Side-chain swaps in a nanobody against a Megasphaera elsdenii electron transport complex

The target is an electron transport complex protein from Megasphaera elsdenii, possibly a single domain of it.

Target sequence: MTGKVAEATEPKYAHIKCRGGNGIAKLAYEYKGIHDCAAAKIVQQGPKFCKFGCLGFGNCTRACPFGAMSMGENGLPVVNKTLCTGCGKCASVCPNHVIELLPVSAKVSISCSSKDFGAPAMKNCKALCLGCGSCMRNCSHQEEGAIKIIDHLAVVNQDICHNCDNATCLTKCPTGAINEMIKGSFKKEENVG

Starting nanobody (the binder, numbered sequentially along its chain): QVQLQESGGGLVQPGGSLRLSCSASGSGFEYPMMGWYRQALGKQRELVANINIYGSTYYIDSVKGRFTISRDNAKNMVYLQMNSLKPEDTAVYFCNALALDLDGDPSVEEYWGQGTQVTVSS

Here is the predicted structure of the unmutated complex.
Amino acid sequence: MTGKVAEATEPKYAHIKCRGGNGIAKLAYEYKGIHDCAAAKIVQQGPKFCKFGCLGFGNCTRACPFGAMSMGENGLPVVNKTLCTGCGKCASVCPNHVIELLPVSAKVSISCSSKDFGAPAMKNCKALCLGCGSCMRNCSHQEEGAIKIIDHLAVVNQDICHNCDNATCLTKCPTGAINEMIKGSFKKEENVG
Amino acid sequence: QVQLQESGGGLVQPGGSLRLSCSASGSGFEYPMMGWYRQALGKQRELVANINIYGSTYYIDSVKGRFTISRDNAKNMVYLQMNSLKPEDTAVYFCNALALDLDGDPSVEEYWGQGTQVTVSS
Repeated sequence: MTGKVAEATEPKYAHIKCRGGNGIAKLAYEYKGIHDCAAAKIVQQGPKFCKFGCLGFGNCTRACPFGAMSMGENGLPVVNKTLCTGCGKCASVCPNHVIELLPVSAKVSISCSSKDFGAPAMKNCKALCLGCGSCMRNCSHQEEGAIKIIDHLAVVNQDICHNCDNATCLTKCPTGAINEMIKGSFKKEENVG
Repeated sequence: QVQLQESGGGLVQPGGSLRLSCSASGSGFEYPMMGWYRQALGKQRELVANINIYGSTYYIDSVKGRFTISRDNAKNMVYLQMNSLKPEDTAVYFCNALALDLDGDPSVEEYWGQGTQVTVSS
């Protein structure tokens, strides 16, 4: 009874931790099986060279009871933040576990689940996190630990990044795996001298 | 080690154009990100533009539509075409690159050029 008790009531939405859609994530083969993520994963862990990303067959969209998710033109799910209740049913059916519940107030996050790294990883996907640490080293809140590299993947601490007005990480990520969740979050006021 | 060498700076009238070039030298590296920063007298260095190895670009608002960044991956060159130059573009322009060792661990190191002066005077 000595610490501040955090309320578990901040609204959340399903965030898709993959930007490796059509033309972005390299395919190892053409998948011709059942259009189901679990079925596709059984075949050599899916058709993408990246074994961590979205499989692209929409199990999450079919599981959503609120109509908050649909498959985008790039082959990745798109979440309507207004309709999403944060229930987590989509995350429970994703066989690659690329869906997390993110506060609706989050300004930046990581949109990659890859634990591959370095030059070989760049050949598998144009949008994956390289594990390079550029975002962490150039973060204006580095001393507070706003961004860490864990298992070759950038991890954003939303409690720290909530207060950020100048997301240098966005300009220092070579693949865009760290990206803006709310358009216009970092626009500066005109007439600052 | 990686060395970045800029060229193409100079004096130009308002409305004029300059093209900056930067070469990255060093064997065994790739450059997932290359870009340009600038520092005006008495001010902090600020980003101008970045371009990743796949050609995706970013520009600060004050240069959008006037500046174009491009790169030649085979030559490890990055370019900044600066059109419609204004006196407020006067600064030292620095080439910047993230260098990844092709056979090493997944960390990158950031490198800077020596800078090239761009002066826009009426």

All structures and outcomes here are computed, so each verdict reflects a predicted interface and not a measured affinity.

Step 1. The binder swaps Asn50→Phe and Tyr54→His, both in CDR2, give a much lower predicted affinity than the starting design. Originally, Asn50 hydrogen-bonds to the backbone of target Thr171, while Tyr54 bonds to the backbone of target Met122 and rests against Lys126. Phenylalanine cannot form the first bond, and histidine may be too short for the second. The variant has no reliable placement, so these reasons are inferences. The start remains the running best.

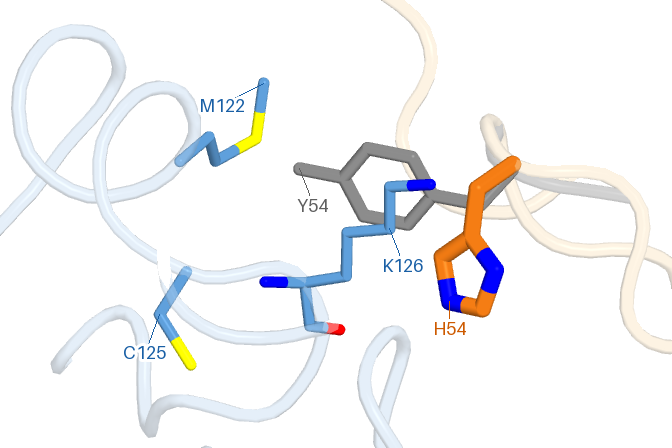
Tyr54→His is overlaid near target Met122, Cys125 and Lys126, with the old side chain gray, the new one orange and the target's residues blue. The close-ups each come from a single predicted structure, whose polar contacts are dashed; the description keeps to bonds found in a majority of the models.

Step 2. With Asn96→Glu, Leu100→Arg and Pro106→Ile in CDR3, predicted affinity decreases sharply. In the start, Asn96 only grazes target Lys172, Leu100 lies against target Ala119 and Met122, and Pro106 meets target Phe117. Arginine would bring a charge to a nonpolar contact, and losing proline may loosen the loop. No convincing complex emerges to test either idea, and the swaps are dropped.

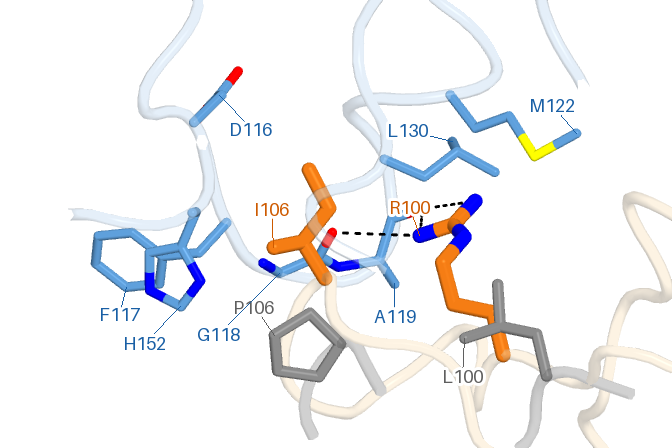
Pro106→Ile and Leu100→Arg are shown with target Phe117, Ala119, Met122 and Leu130.

Step 3. Pro32→Leu, Tyr54→Asp and Pro106→His are together predicted to be deleterious. Pro32, in CDR1, had contacted target Leu130 and Pro174. Aspartate lacks the ring and reach that Tyr54 offers target Lys126 and Met122, and histidine puts a polar group where proline met target Phe117. The new contacts are uncertain, so no single swap can be blamed, and the start is kept.

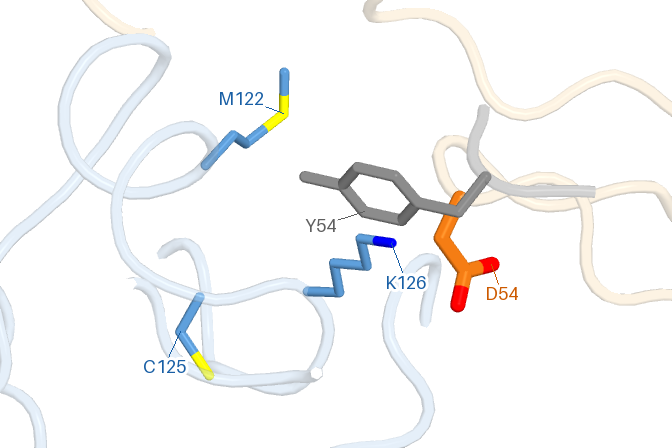
Tyr54→Asp is overlaid beside target Met122, Cys125 and Lys126.

Step 4. For Tyr54→Met with Leu102→Pro, predicted affinity is higher. Met54 gives up the tyrosine's hydrogen bond but contacts target Ile24, Lys126, Ala127 and Thr175, suggesting that a flexible, nonpolar chain suits this patch. Position 102, in CDR3, only brushes target Ala119 before and after.

The binder also shifts. Its Pro32 gains contact with target Met122, and its Met33 with target Lys172. Its Asn52 trades a hydrogen bond to the backbone of target Pro174 for packing against that residue. Binder Leu47 leaves target Thr171, and the backbone of binder Val108 loses its bond to target Arg137. Neither swap is tested alone, and both enter the running best.

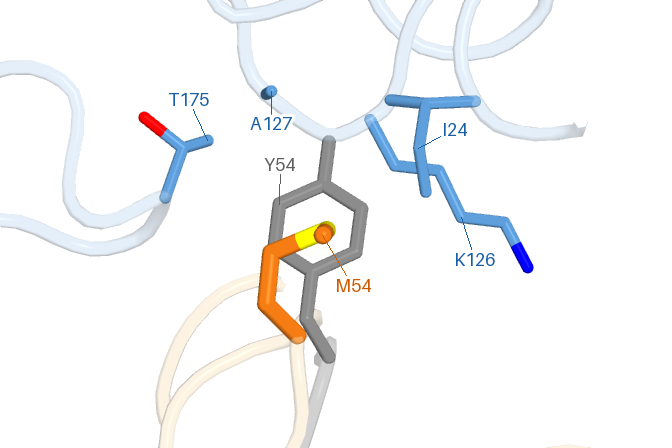
Tyr54→Met is drawn with target Ile24, Lys126, Ala127 and Thr175, the old binder laid onto the new pose.

Step 5. The CDR3 pair Pro102→Phe and Ser107→Lys is inferior by the score. Phe102 reaches target Ala119 and Lys123, whereas position 107 makes no lasting contact as either serine or lysine. Meanwhile, binder Ile53 gains target Met122 but loses Thr175 and its backbone-to-backbone hydrogen bond with target Pro174. The ring's added contact may not repay this disturbance of CDR2. The step 4 design stays.

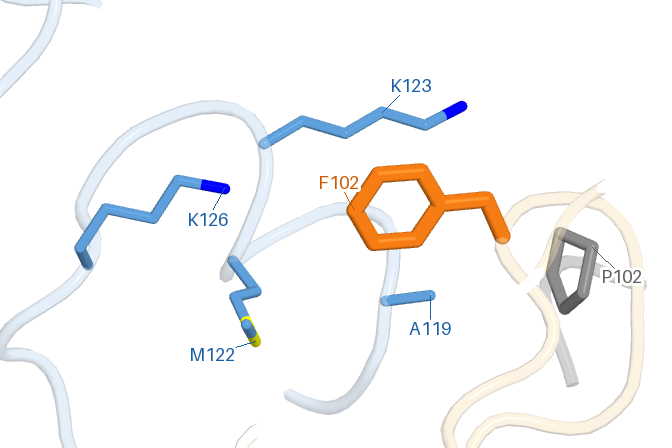
Pro102→Phe is shown near target Ala119, Met122, Lys123 and Lys126.

Step 6. Glu30→Lys and Leu100→Phe lower predicted affinity by a wide margin. In the running best, Glu30 of CDR1 lies against target Met122 and Lys123, so the swap could bring like charges together. Leu100 fits against target Gly118, Ala119 and Met122, where a rigid ring may be too bulky. Both explanations are tentative because the variant's position is unresolved. Neither swap is retained.

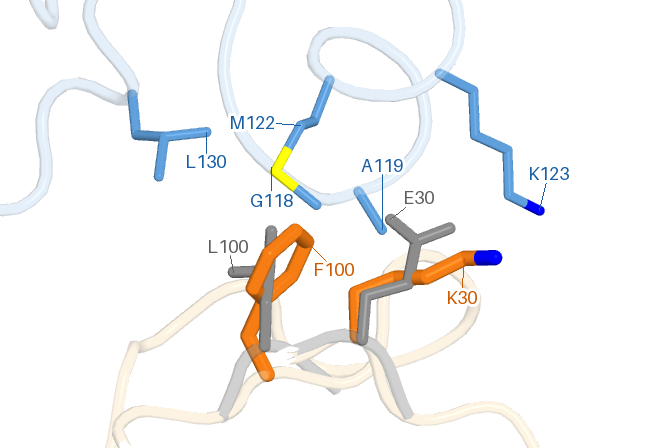
Leu100→Phe and Glu30→Lys are overlaid near target Gly118, Ala119, Met122 and Lys123.

Step 7. Combining Asn52→His, Leu98→Trp and Pro106→Tyr is predicted to be strongly deleterious. Beforehand, Asn52 sits against target Pro174 and Thr175, Leu98 of CDR3 skims target Ser134 and Pro174, and Pro106 meets target Phe117. Every replacement is larger, so crowding is plausible, although there is no dependable pose in which to see it. The running best is unchanged.

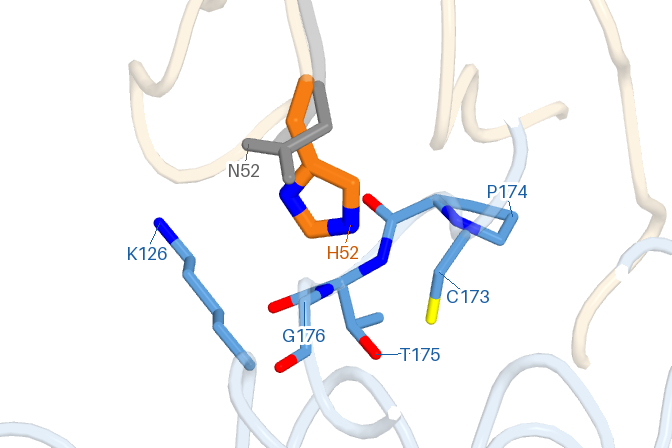
Asn52→His is overlaid beside target Cys173, Pro174, Thr175 and Gly176.

Step 8. After Ile53→Trp and Pro106→Ile, predicted affinity decreases. Trp53 keeps target Thr175 and adds Met122, but the backbone bond to target Pro174 disappears. Binder Asn52 picks up a bond to that proline's backbone while leaving target Thr175. Ile106 touches target His152 in place of Phe117. As in step 5, a lower ranking accompanies loss of the backbone pairing at position 53, suggesting that it helps align CDR2. Both swaps are discarded.

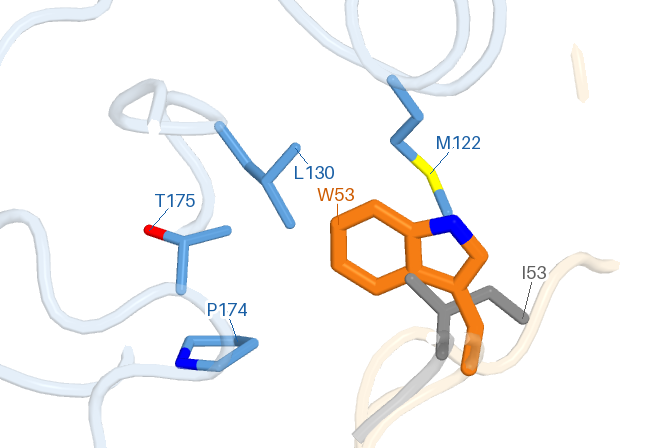
Ile53→Trp is drawn with target Met122, Leu130, Pro174 and Thr175, the old binder laid onto the new pose.

Step 9. A variant carrying Glu30→Asp, Asp101→Trp and Pro106→Trp is inferior to the running best by the score. The shorter Asp30 keeps target Met122 but no longer reaches Lys123. Asp101 had marginal contact with target Ala119, and Trp101 finds no steady partner, probably leaving a large hydrophobic ring exposed. Trp106 adds target Gly118 to Phe117, but binder Ile53 slips off target Thr175. The added bulk appears to buy little interface, and the variant is set aside.

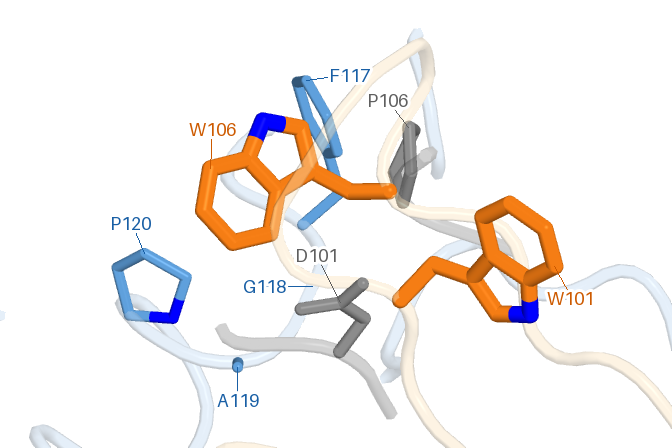
Pro106→Trp and Asp101→Trp are shown with target Phe117, Gly118, Ala119 and Pro120.

Step 10. Pro32→Val, Ile53→Lys and Met54→Tyr yield a far lower predicted affinity. The swaps alter Pro32's contact with target Met122, Leu130 and Pro174, put a charge where Ile53 meets target Thr175, and remove the methionine lying by target Ile24 and Ala127. Tyrosine was tolerated at position 54 in the start, so its return alone is an unconvincing explanation. No pose is trustworthy enough to say more, and the step 4 design stands.

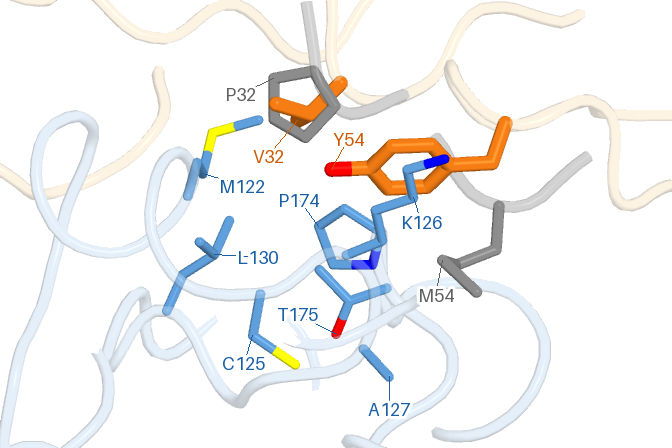
Met54→Tyr and Pro32→Val are shown near target Met122, Lys126, Ala127, Leu130 and Pro174.

Step 11. Under Met33→Phe and Pro106→Tyr, predicted affinity falls steeply. Met33, in CDR1, had packed against target Lys172 and Pro174, a surface that a flexible chain may follow better than a flat ring. However, Tyr106 also appears in step 7 and could account for both results. The complex is too uncertain to separate the effects, and neither swap is kept.

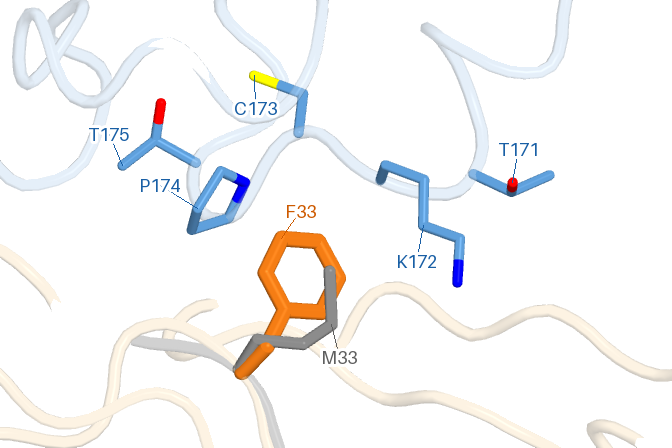
Met33→Phe is overlaid by target Thr171, Lys172, Cys173 and Pro174.

Step 12. The set Met54→Asp, Pro102→Leu and Pro106→Tyr is far inferior by the score, with no reliable pose. Aspartate would put a short, charged group against the largely nonpolar surface around target Ile24 and Ala127, which nearby Lys126 may not offset. The other swaps remove CDR3 prolines near target Ala119 and Phe117, possibly making the loop more mobile. The running best holds.

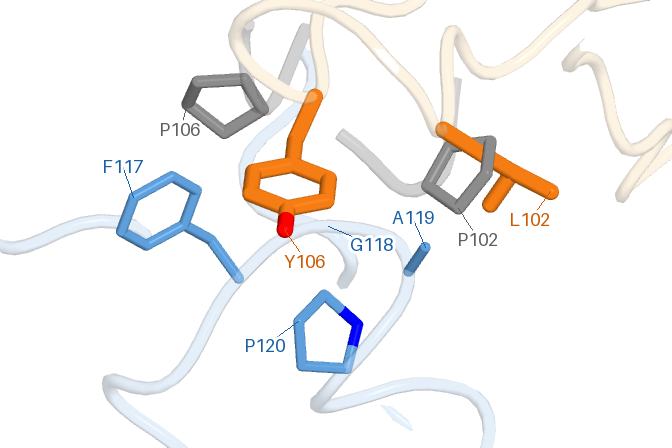
Pro106→Tyr and Pro102→Leu are shown with target Phe117, Gly118, Ala119 and Pro120.

Step 13. Met54→Leu with Pro102→Leu is predicted to be markedly deleterious, again without a settled pose. The variant differs from the start only in having leucine for tyrosine at position 54. Hydrophobicity alone therefore seems insufficient there, and branched leucine may fail to span target Ile24, Lys126, Ala127 and Thr175 as methionine does. Against the running best, losing Pro102 may also contribute. The step 4 design is retained.

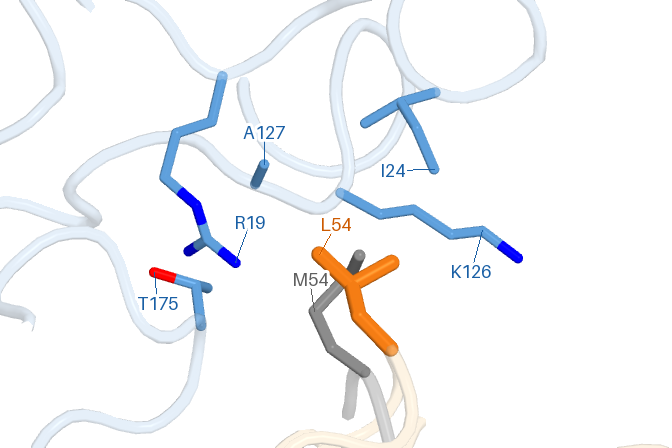
Met54→Leu is shown among target Arg19, Ile24, Lys126, Ala127 and Thr175.

Step 14. With Pro32→Leu, Pro102→Phe and Ser107→Lys, predicted affinity increases greatly. The binder shifts, and Leu32 keeps none of the proline's contacts with target Met122, Leu130 and Pro174. Phe102 now covers that same Met122 and Leu130, along with target Gly118 and Ala119, a nonpolar patch well suited to an aromatic ring. Lys107 only skims target Cys132. Binder Tyr31 takes up contact with target Met122 as binder Glu30 leaves it, and binder Met33 extends to target Thr171 and Cys173. Binder Asn52 and Leu100 lose target Thr175 and Gly118, respectively.

This variant differs from that of step 5 only by Pro32→Leu, so that swap makes the difference in this background. It probably acts indirectly, freeing the patch for Phe102 or reshaping CDR1. All three swaps pass into the new running best.

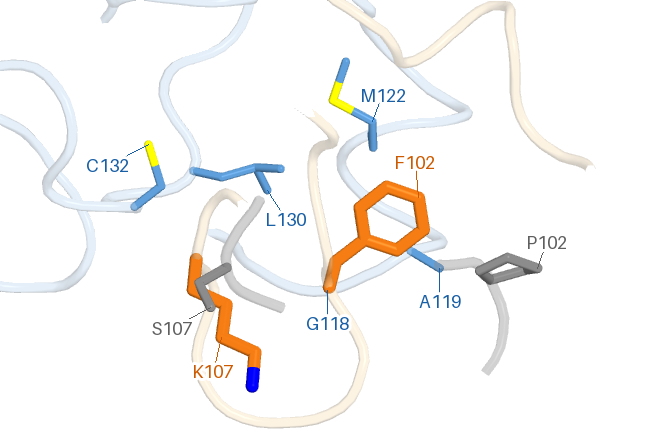
Pro102→Phe and Ser107→Lys are drawn with target Gly118, Ala119, Met122, Leu130 and Cys132, the old binder laid onto the new pose.

Step 15. Asn50→Gly, Asn52→Ile and Tyr58→Arg, all in CDR2, leave predicted affinity much lower. Glycine forfeits the hydrogen bond to the backbone of target Thr171, while Ile52 preserves contact with target Pro174. Arg58 bonds to the backbone of target Leu170 but gives up the tyrosine's packing against Leu170, Thr171 and Phe186. Binder Met33 and Leu47 also lose target Thr171, and Met33 loses Cys173. The new bond apparently cannot replace the close fit around Thr171, and the step 14 design stays.

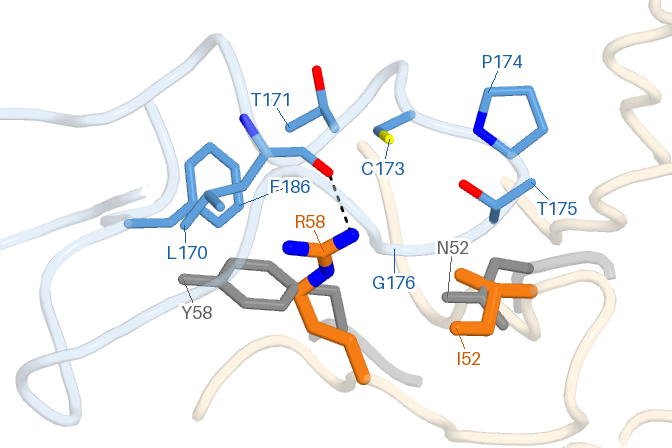
Tyr58→Arg and Asn52→Ile are shown with target Leu170, Thr171, Pro174 and Phe186.

Step 16. Met54→Val and Pro106→Tyr are jointly predicted to be highly deleterious. The shorter Val54 retains target Lys126 but falls short of Ile24 and Ala127. Pro106 lies on target Leu130, Gly131 and Cys132 in the running best. Tyr106 keeps only Cys132 of these, adding target Ile149 and a backbone hydrogen bond to target Arg137. Binder Tyr58 also loses target Thr171. The lost packing seems to outweigh the gains, and neither swap is adopted.

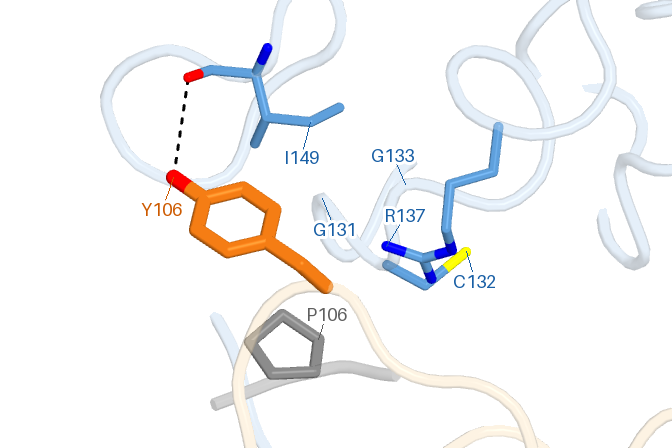
Pro106→Tyr is drawn with target Gly131, Cys132, Arg137 and Ile149, the old binder laid onto the new pose.

The best design overall is that of step 14, which carries Pro32→Leu, Tyr54→Met, Leu102→Phe and Ser107→Lys relative to the start. Its predicted affinity is far higher, and its interface is modelled with confidence.

Final sequence: QVQLQESGGGLVQPGGSLRLSCSASGSGFEYLMMGWYRQALGKQRELVANINIMGSTYYIDSVKGRFTISRDNAKNMVYLQMNSLKPEDTAVYFCNALALDFDGDPKVEEYWGQGTQVTVSS

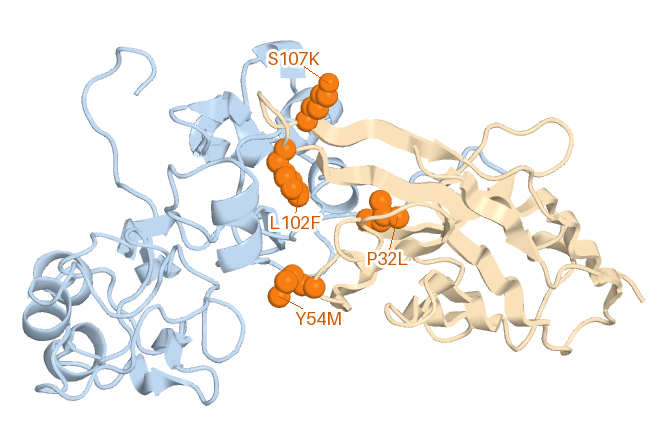
The whole final complex is shown with the target pale blue, the binder pale orange and the side chains that differ from the start as orange spheres.

The predictions favor a binder that holds the target's Leu170–Thr175 stretch through both hydrogen bonds and packing. Binder Asn50 bonds to the backbone of Thr171, framework Tyr37 bonds to Lys172, and Ile53 pairs its backbone with that of Pro174. Around them lie the binder's flexible Met33, compact Asn52, aromatic Tyr58 and nonpolar Leu47 and Leu98.

They also favor well-fitted nonpolar side chains on the neighboring surfaces: long, unbranched Met54 against target Ile24, Lys126 and Ala127; Tyr31, Leu100 and Phe102 around target Met122; and small Pro106 and Val108 beside target Cys132. Phe102 is favored in the company of Leu32, which makes no steady contact itself, while the role of Lys107 is unresolved.

The predictions disfavor charges at the binder's packing positions 53, 54, 58 and 100, larger rings at 33, 50, 53 and 100, branched replacements for Met54, and every tested replacement of Pro106. These swaps came in combinations, so the cautions apply more firmly to the pattern than to any single residue.